User: The target is a Mur ligase C-terminal domain-containing protein from Bacillota: MQKFFGRLEPVPNKLDLNILLDYAHTPSSLKNVLETVTAYAKGRVICAWGVGGDRDTAKRPIMGEISGKFADYTILMSDQVRGEDPEKILREIEAGLKNITKNYEIVIDRKEGIEKAIRMAKKEDTILIPGFRT

The starting nanobody is: QVQLQESGGGSVQAGGSLTLSCAASGYDFSDAKMGWFRQAPGKENEGVAAILPGDGTGTYADSVKGRFTISRDNAKDTVYLRMNSLKPEDTAIYYCASLLLNSNTGDRDDYWGQGTQVTVSS

Here is the predicted structure of the unmutated complex.
């Protein structure tokens, strides 16, 4: 498995969980990282993410469709707010995601979204958190 | 009882091709995400490819992209791994696995085959 700084970085933990951080924030980068994780994962792929406020709203439903196709469960959660309503951003992502799967939920608060992913995960599951910046 | 049985392994020269098969029985194959894993001597077990149950989309480890193709035949309860342009570093025991049977609960019976050896010589 080829790894670069800021891509698929494991988070140390005592829960025997595979928690990976990645900076993917575009449709093509999200698809690439999910394809890689899906090929490697022995358990479920739980993808917890959201996008920040910006003018490129067309990517939101596309990224939702990608997450729905490749992840076994998606947690949509807030990212950086730039004056835009966080719930509106998540509803636009959901517009694509809901066409693909019912295995998702919206947890507007980012900390609570990450905590939910950790609580639902079991041994061998992978939690992928794209859009992460160090 | 659920069984996964690999076949098609063997020895081949670098640049050659092999196709692995994994026959499944004892469950609803068409609903399962299936995968191929491999373990080379002295190395950890690594994922090679996975195939989704819906439209049969395949995903691949970076090291095999463009050379390997995963496919499935739901009528025969069989998953395949077509391996082209084989390299010595592809030498490993290859395992078929049923990755997910119930993703909502996280309850799954992990089913693995016994493995089939692939040896690629220079």
């Amino acid at each position: 498995m080829q790894k670069f700084f800021g891509r698929l970085e494991p988070v140390p933990n005592k829960l025997d969980l595979n928690i990976l951080l990645d900076y993917a924030h575009t449709p093509s980068s999200l698809k690439n990282v999910l394809e890689t994780v899906t090929a490697y994962a022995k358990g479920r792929v739980i993808c917890a993410w959201g996008v920040g406020g910006d003018r490129d709203t067309a990517k939101r439903p596309i990224m939702g469709e990608i997450s729905g196709k490749f992840a076994d469960y998606t947690i949509l959660m807030s990212d950086q707010v730039r004056g835009e309503d966080p719930e509106k951003i998540l509803r636009e992502i959901e517009a694509g995601l809901k066409n693909i799967t019912k295995n998702y939920e919206i947890v507007i608060d980012r900390k609570e979204g990450i905590e939910k992913a950790i609580r639902m995960a079991k041994k061998e599951d992978t939690i992928l958190i794209p859009g992460f910046r160090t | 009882q659920v069984q996964l049985q690999e076949s098609g392994g063997g020895s081949v020269q670098a640049g050659g091709s092999l196709t692995l098969s994994c026959a499944a029985s004892g469950y609803d194959f068409s609903d399962a995400k299936m995968g191929w894993f491999r373990q080379a001597p002295g190395k950890e077990n690594e994922g090679v490819a996975a195939i989704l149950p819906g439209d049969g989309t395949g995903t691949y480890a970076d090291s095999v992209k463009g050379r390997f193709t995963i496919s499935r035949d739901n009528a025969k309860d069989t998953v395949y791994l077509r391996m082209n342009s084989l390299k010595p570093e592809d030498t490993a025991i290859y395992y078929c696995a049923s990755l997910l049977l119930n993703s909502n609960t996280g309850d799954r019976d992990d089913y693995w085959g016994q493995g089939t050896q692939v040896t690629v010589s220079s």

How does it sit on the target?

Advisor: All structures and binding effects here come from computational prediction, not laboratory measurement. Numbering runs sequentially along each chain rather than following an antibody scheme.

The binder's CDR2 loop lies against target helices. Its Leu52 and Thr57 rest on target Lys69 and Phe70, its Ala50 meets target Thr38, and its Thr59 nestles among target Glu35, Thr38 and Phe70. Binder Lys33 in CDR1 forms a salt bridge with target Asp72, and framework Phe37 leans on target Lys42. In the binder's CDR3, Leu100 covers target Arg44 and Asp72, Ser103 makes a backbone hydrogen bond to that arginine, and Asp107 pairs with target Lys122.

User: Any binding benefit from T57L, G106R and D107L together?

Advisor: None. They are a large predicted liability, leaving no reliable pose. Leucines cannot reproduce binder Thr57's hydrogen bond to target Lys69 or binder Asp107's salt bridge. G106R also adds positive charge near target Arg44 and Lys122. Any of these could contribute.

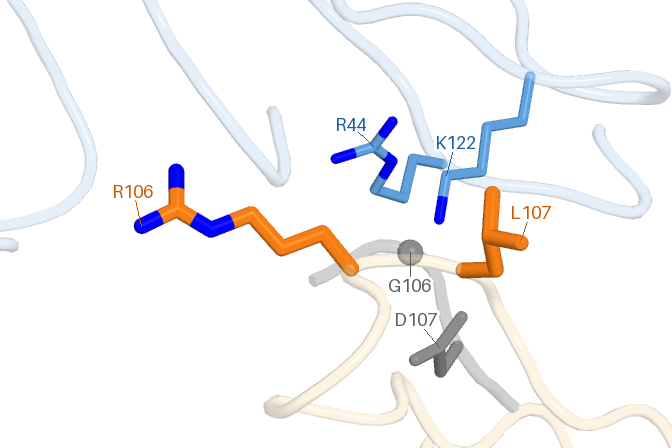
G106R and D107L are overlaid on the parent pose near target Arg44 and Lys122, with old side chains gray, new ones orange and target residues blue. These views use one predicted model apiece and draw its polar contacts as dashes; some don't hold up in repeat predictions, and the text doesn't count them.

User: Predict the direction in which L52W with G106A shifts affinity.

Advisor: Downward; predicted affinity drops sharply, and the binder's placement becomes uncertain. Tryptophan may be too bulky for binder Leu52's spot against target Lys69 and Phe70, although the alanine could also restrict the CDR3 backbone.

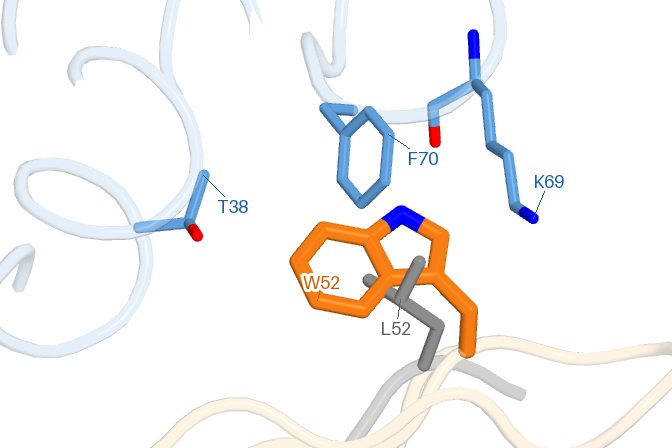
L52W is shown with target Thr38, Lys69 and Phe70.

User: Quick question: does R108K make the binder bind better?

Advisor: No, it is predicted to bind far worse, with no dependable pose. Binder Arg108 in CDR3 only grazes target Lys42, Gly43, Lys123 and Glu124, and lysine keeps its charge, so the contacts don't explain this loss.

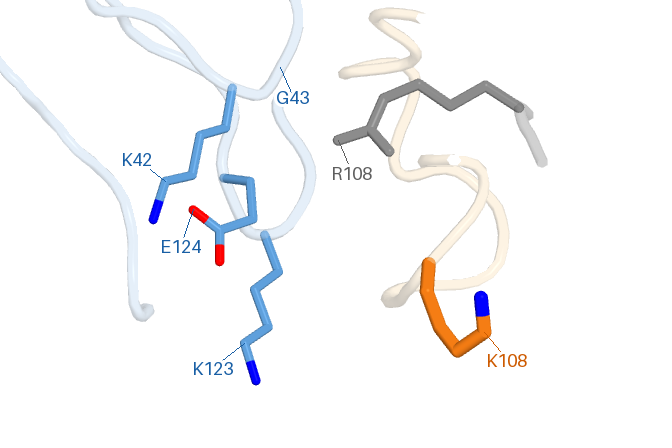
R108K is overlaid on the parent pose near target Lys42, Gly43, Lys123 and Glu124.

User: Assess whether D55E, S103N and R108V damage binding.

Advisor: They do; modelled binding suffers badly, and no clear pose emerges. Binder Asp55 in CDR2 has no consistent contact to lose, and Ser103 bonds through backbone. Valine at 108 branches close to the main chain and might reshape CDR3, but its effect is not isolated.

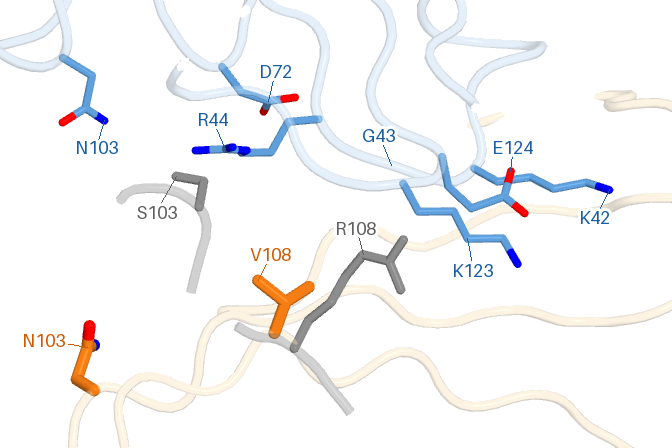
R108V and S103N are overlaid on the parent pose near target residues including Lys42, Arg44, Asp72 and Asn103.

User: Would the binder bind better or worse after S103E and G106Q?

Advisor: Neither; it is expected to be similar, so the parent sequence stays. Binder Glu103 loses serine's backbone bond to target Arg44 and finds no lasting partner. Binder Gln106 brushes target Arg44, Tyr73 and Met120, where glycine brushes Arg44 and Lys122. In this pairing, both the serine and the glycine appear dispensable.

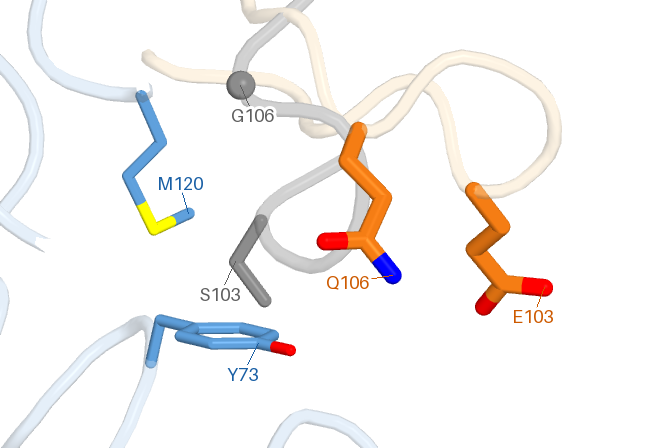
G106Q and S103E are shown near target Tyr73 and Met120, with the parent overlaid on the new pose.

User: Compare the S103L, G106Q, R108T design with the parent sequence: which binds more tightly?

Advisor: The parent sequence, by a wide predicted margin; the new design cannot be placed reliably. Since G106Q is tolerated alongside S103E, suspicion falls on the leucine near target Arg44, the loss of binder Arg108, or the combination.

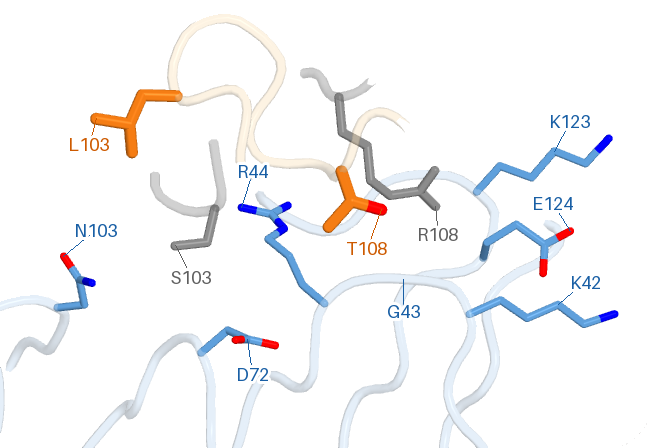
R108T and S103L are overlaid on the parent pose near target residues including Lys42, Arg44, Asp72 and Asn103.

User: Any binding benefit from L52F, S103N and G106T?

Advisor: None. They carry a heavy predicted cost and leave the pose unresolved. A rigid aromatic ring may fit against target Lys69 and Phe70 less well than leucine does, but the CDR3 mutations near target Arg44 could matter as much.

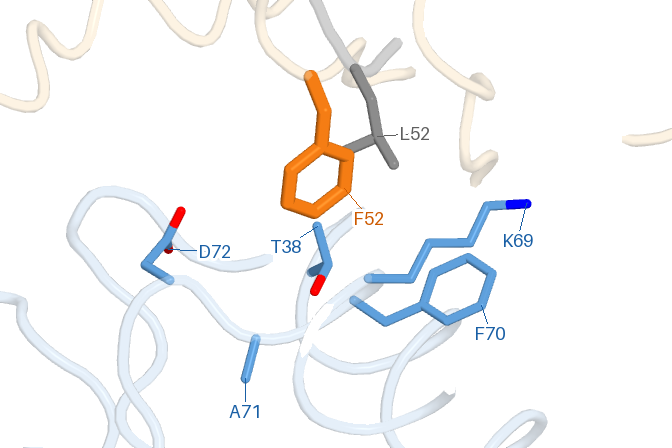
L52F is shown with target Thr38, Lys69, Phe70, Ala71 and Asp72.

User: Which way does N104L shift affinity?

Advisor: Downward; computed affinity falls steeply, with no trustworthy pose. Binder Asn104 makes only glancing contact with target Arg44 and Asn103, which explains little. Asparagine often supports turns, so leucine may disturb the shape of CDR3.

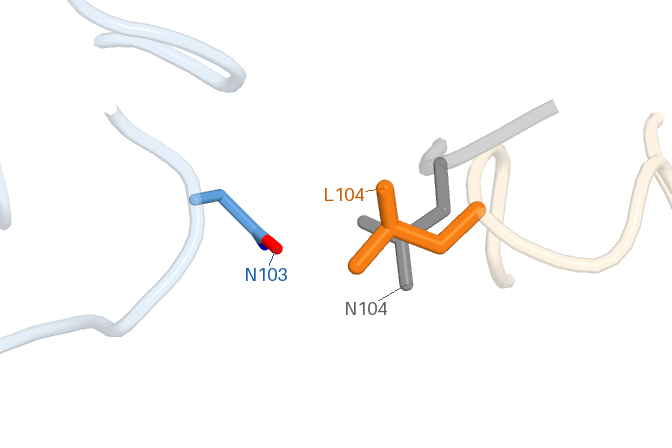
N104L is overlaid on the parent pose beside target Asn103.

User: Quick question: does R108S improve binding?

Advisor: Yes, predicted binding goes up, and this design becomes the parent sequence. In place of arginine's faint contacts, binder Ser108 sits against target Arg44 and hydrogen bonds to target Lys122 through both backbone and side chain. Binder Leu99 gains contact with target Gly43, while binder Asp107 loses its salt bridge. A small, neutral hydroxyl group plausibly lets the loop settle against this positively charged patch.

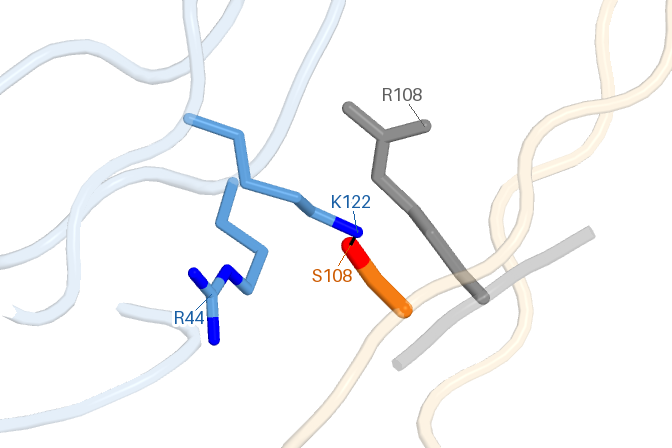
R108S is shown near target Arg44 and Lys122, with the earlier binder overlaid on the new pose.

User: Assess whether G106L damages binding.

Advisor: It does; predicted binding suffers greatly, and no convincing pose remains. In the current parent sequence, binder Gly106 makes a backbone hydrogen bond to target Arg44. Leucine may disrupt that approach. Glutamine is tolerated here in an earlier design, so size alone is an incomplete explanation.

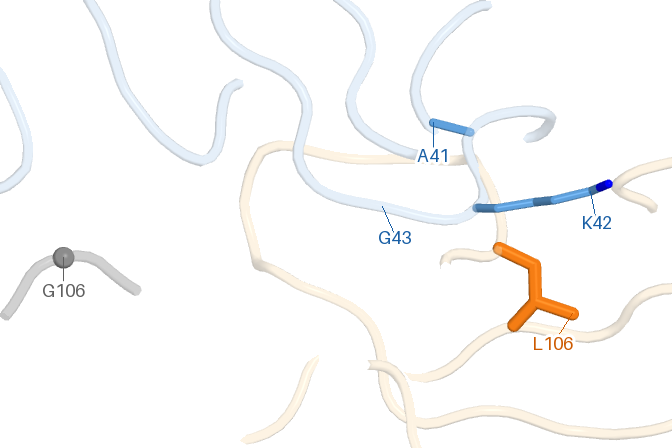
G106L is overlaid on the parent pose near target Ala41, Lys42 and Gly43.

User: Would it bind better or worse after L52I and L101Q?

Advisor: Much worse, according to the prediction, which settles on no firm pose. L52I changes the shape presented to target Lys69 and Phe70. L101Q puts a polar group where binder Leu101 lies against target Arg44 and Asp72. Either could loosen the packing.

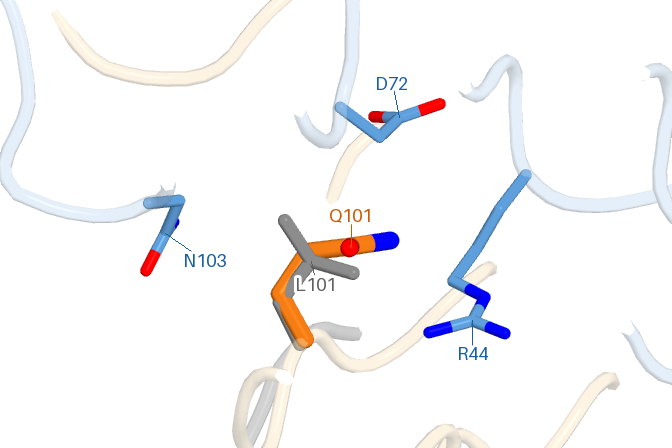
L101Q is shown with target Arg44, Asp72 and Asn103.

User: Compare the L52G, T59N, S108I design with the parent sequence: which binds more tightly?

Advisor: The parent sequence is predicted to be far tighter, and this design's placement is unclear. Glycine removes the side chain resting on target Lys69 and Phe70, asparagine alters the fit around target Thr38 and Ala39, and isoleucine lacks the hydroxyl that bonds to target Lys122. Their effects cannot be separated.

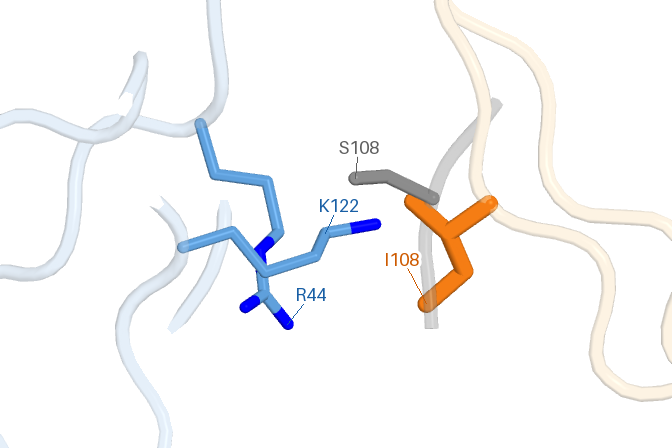
S108I is overlaid on the parent pose near target Arg44 and Lys122.

User: Any binding benefit from G58A with T59V?

Advisor: Yes, a predicted benefit, and both join the parent sequence. Binder Val59 keeps threonine's packing against target Glu35, Thr38, Ala39 and Phe70 but gives up its hydrogen bond to the Ala39 backbone. Binder Ala50 also eases off target Thr38.

Valine has nearly threonine's shape, so this patch may prefer a nonpolar group of that size. Binder position 58 has no stable target contact before or after, but alanine could help by stiffening CDR2, so neither mutation gets sole credit.

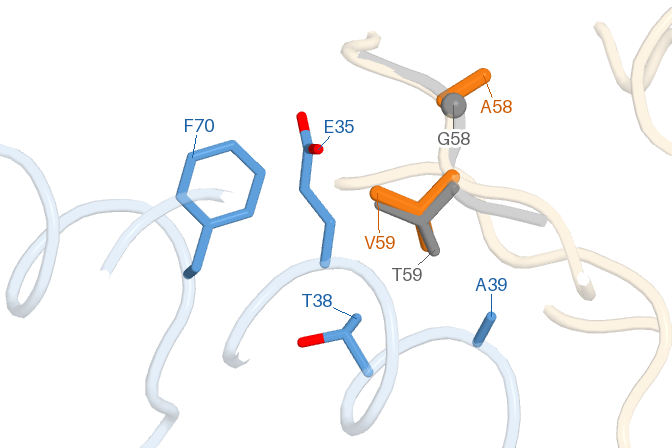
T59V and G58A are shown with target Glu35, Thr38, Ala39 and Phe70.

User: Predict the direction in which A50P, V59I and D107N shift affinity.

Advisor: Downward; predicted affinity drops a long way. Binder Pro50 gains packing against target Thr38 and Ala39, Ile59 keeps valine's partners, and Asn107 skims target Arg44 as aspartate does. Elsewhere, binder Thr57 loses contact with target Phe70, and binder Ser108 loses a hydrogen bond to target Lys122. Extra bulk against the helix may shift the binder, so local gains need not help overall.

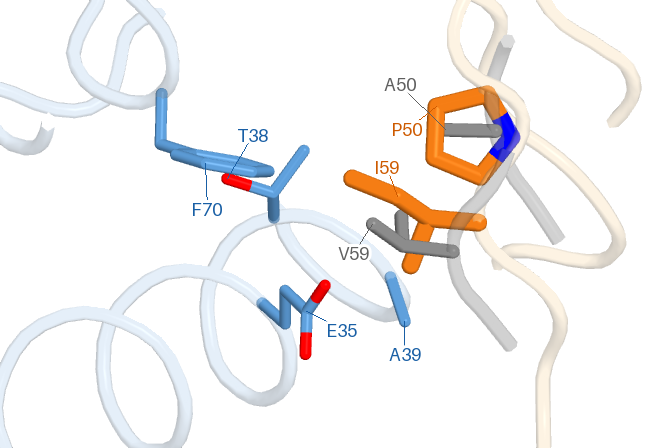
V59I and A50P are shown with target Glu35, Thr38, Ala39 and Phe70.

User: Quick question: do D31S, L99F and S108R make it bind better?

Advisor: Yes, modelled binding goes up, and all three enter the parent sequence. Binder Arg108 trades serine's bonds to target Lys122 for a salt bridge with target Asp72 and hydrogen bonds to the backbone of target Lys42 and Gly43, while lying along Gly43 and Arg44. Its guanidinium group suits this job because it can donate to several oxygens at once.

Binder Phe99 only brushes target Lys42, giving up leucine's packing on Gly43 and Arg44, and binder position 31 in CDR1 still has no regular partner. Binder Ser103 and Thr105 gain backbone bonds to target Asn103, and binder Asn104 meets target Lys102. Binder Val59 loses contact with target Phe70, as does binder Leu101 with target Arg44.

The same arginine hardly engages in the starting design, so its new role probably depends on the other mutations, perhaps L99F rearranging CDR3.

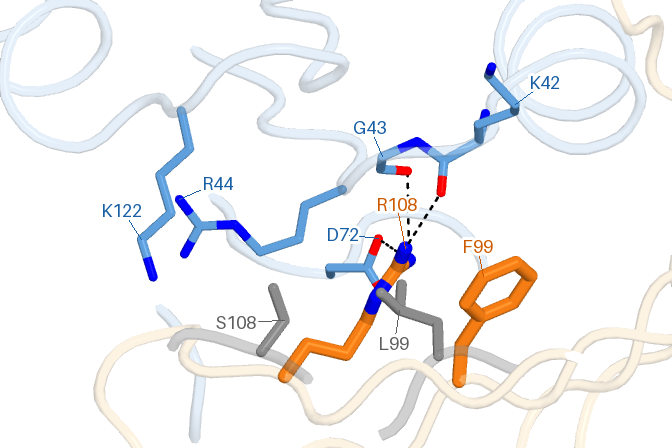
S108R and L99F are shown with target Lys42, Gly43, Arg44, Asp72 and Lys122.

User: Assess whether L52I with N104R damages binding.

Advisor: It does; predicted binding suffers, so the parent sequence stays. Binder Ile52 still meets target Lys69 and Phe70, but binder Arg104 loses asparagine's contact with target Lys102, and binder Thr105 and Gly106 lose their backbone bonds to target Asn103. Repulsion from Lys102 may displace the loop, though L52I could contribute too.

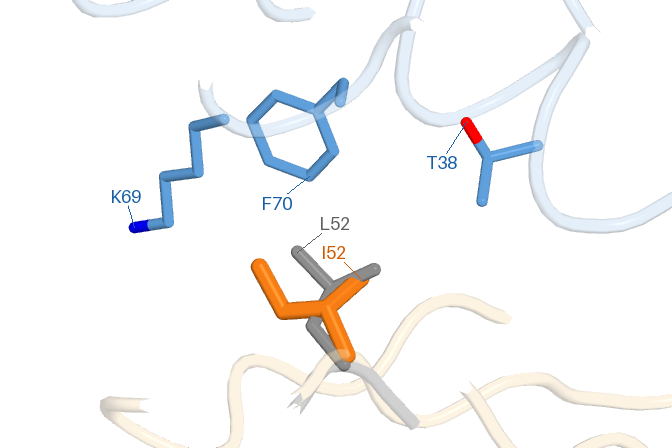
L52I is shown with target Thr38, Lys69 and Phe70.

User: Which design is best overall?

Advisor: The one carrying D31S, G58A, T59V and L99F, with position 108 back to arginine. It has a confident modelled interface and is predicted to bind far better than the start.

Its sequence is: QVQLQESGGGSVQAGGSLTLSCAASGYDFSSAKMGWFRQAPGKENEGVAAILPGDGTAVYADSVKGRFTISRDNAKDTVYLRMNSLKPEDTAIYYCASFLLNSNTGDRDDYWGQGTQVTVSS

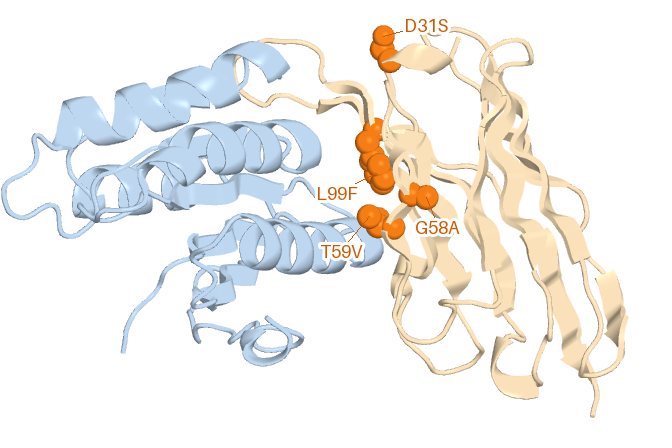
The whole final complex is shown with the target pale blue, the binder pale orange and side chains that differ from the start as orange spheres.

User: What does this target want from a binder?

Advisor: On the target's helices, the predictions favor modestly sized side chains. Binder Leu52 and Thr57 cover target Lys69 and Phe70, with acidic binder Asp55 pairing with that lysine. Nonpolar binder Val59, alongside Ala58, fits against target Glu35, Thr38 and Ala39.

On the target's loops, they favor charge pairing and backbone hydrogen bonds. Positive binder Lys33 and Arg108 engage target Asp72, with binder Leu101 packed beside it. Binder Ser103, Thr105 and Gly106 bond to target Asn103, and neutral, polar binder Asn104 rests on target Lys102. The framework aromatics Phe37 and Trp112 lie against target Lys42.

The predictions disfavor leucine at binder positions 104 and 106, and lysine at 108, where serine or arginine can serve depending on context. Every design replacing binder Leu52 or Asp107, or putting valine, threonine or isoleucine at 108, also fares worse, as does the one enlarging positions 50 and 59 together. Those cautions are less certain because other mutations always accompany them.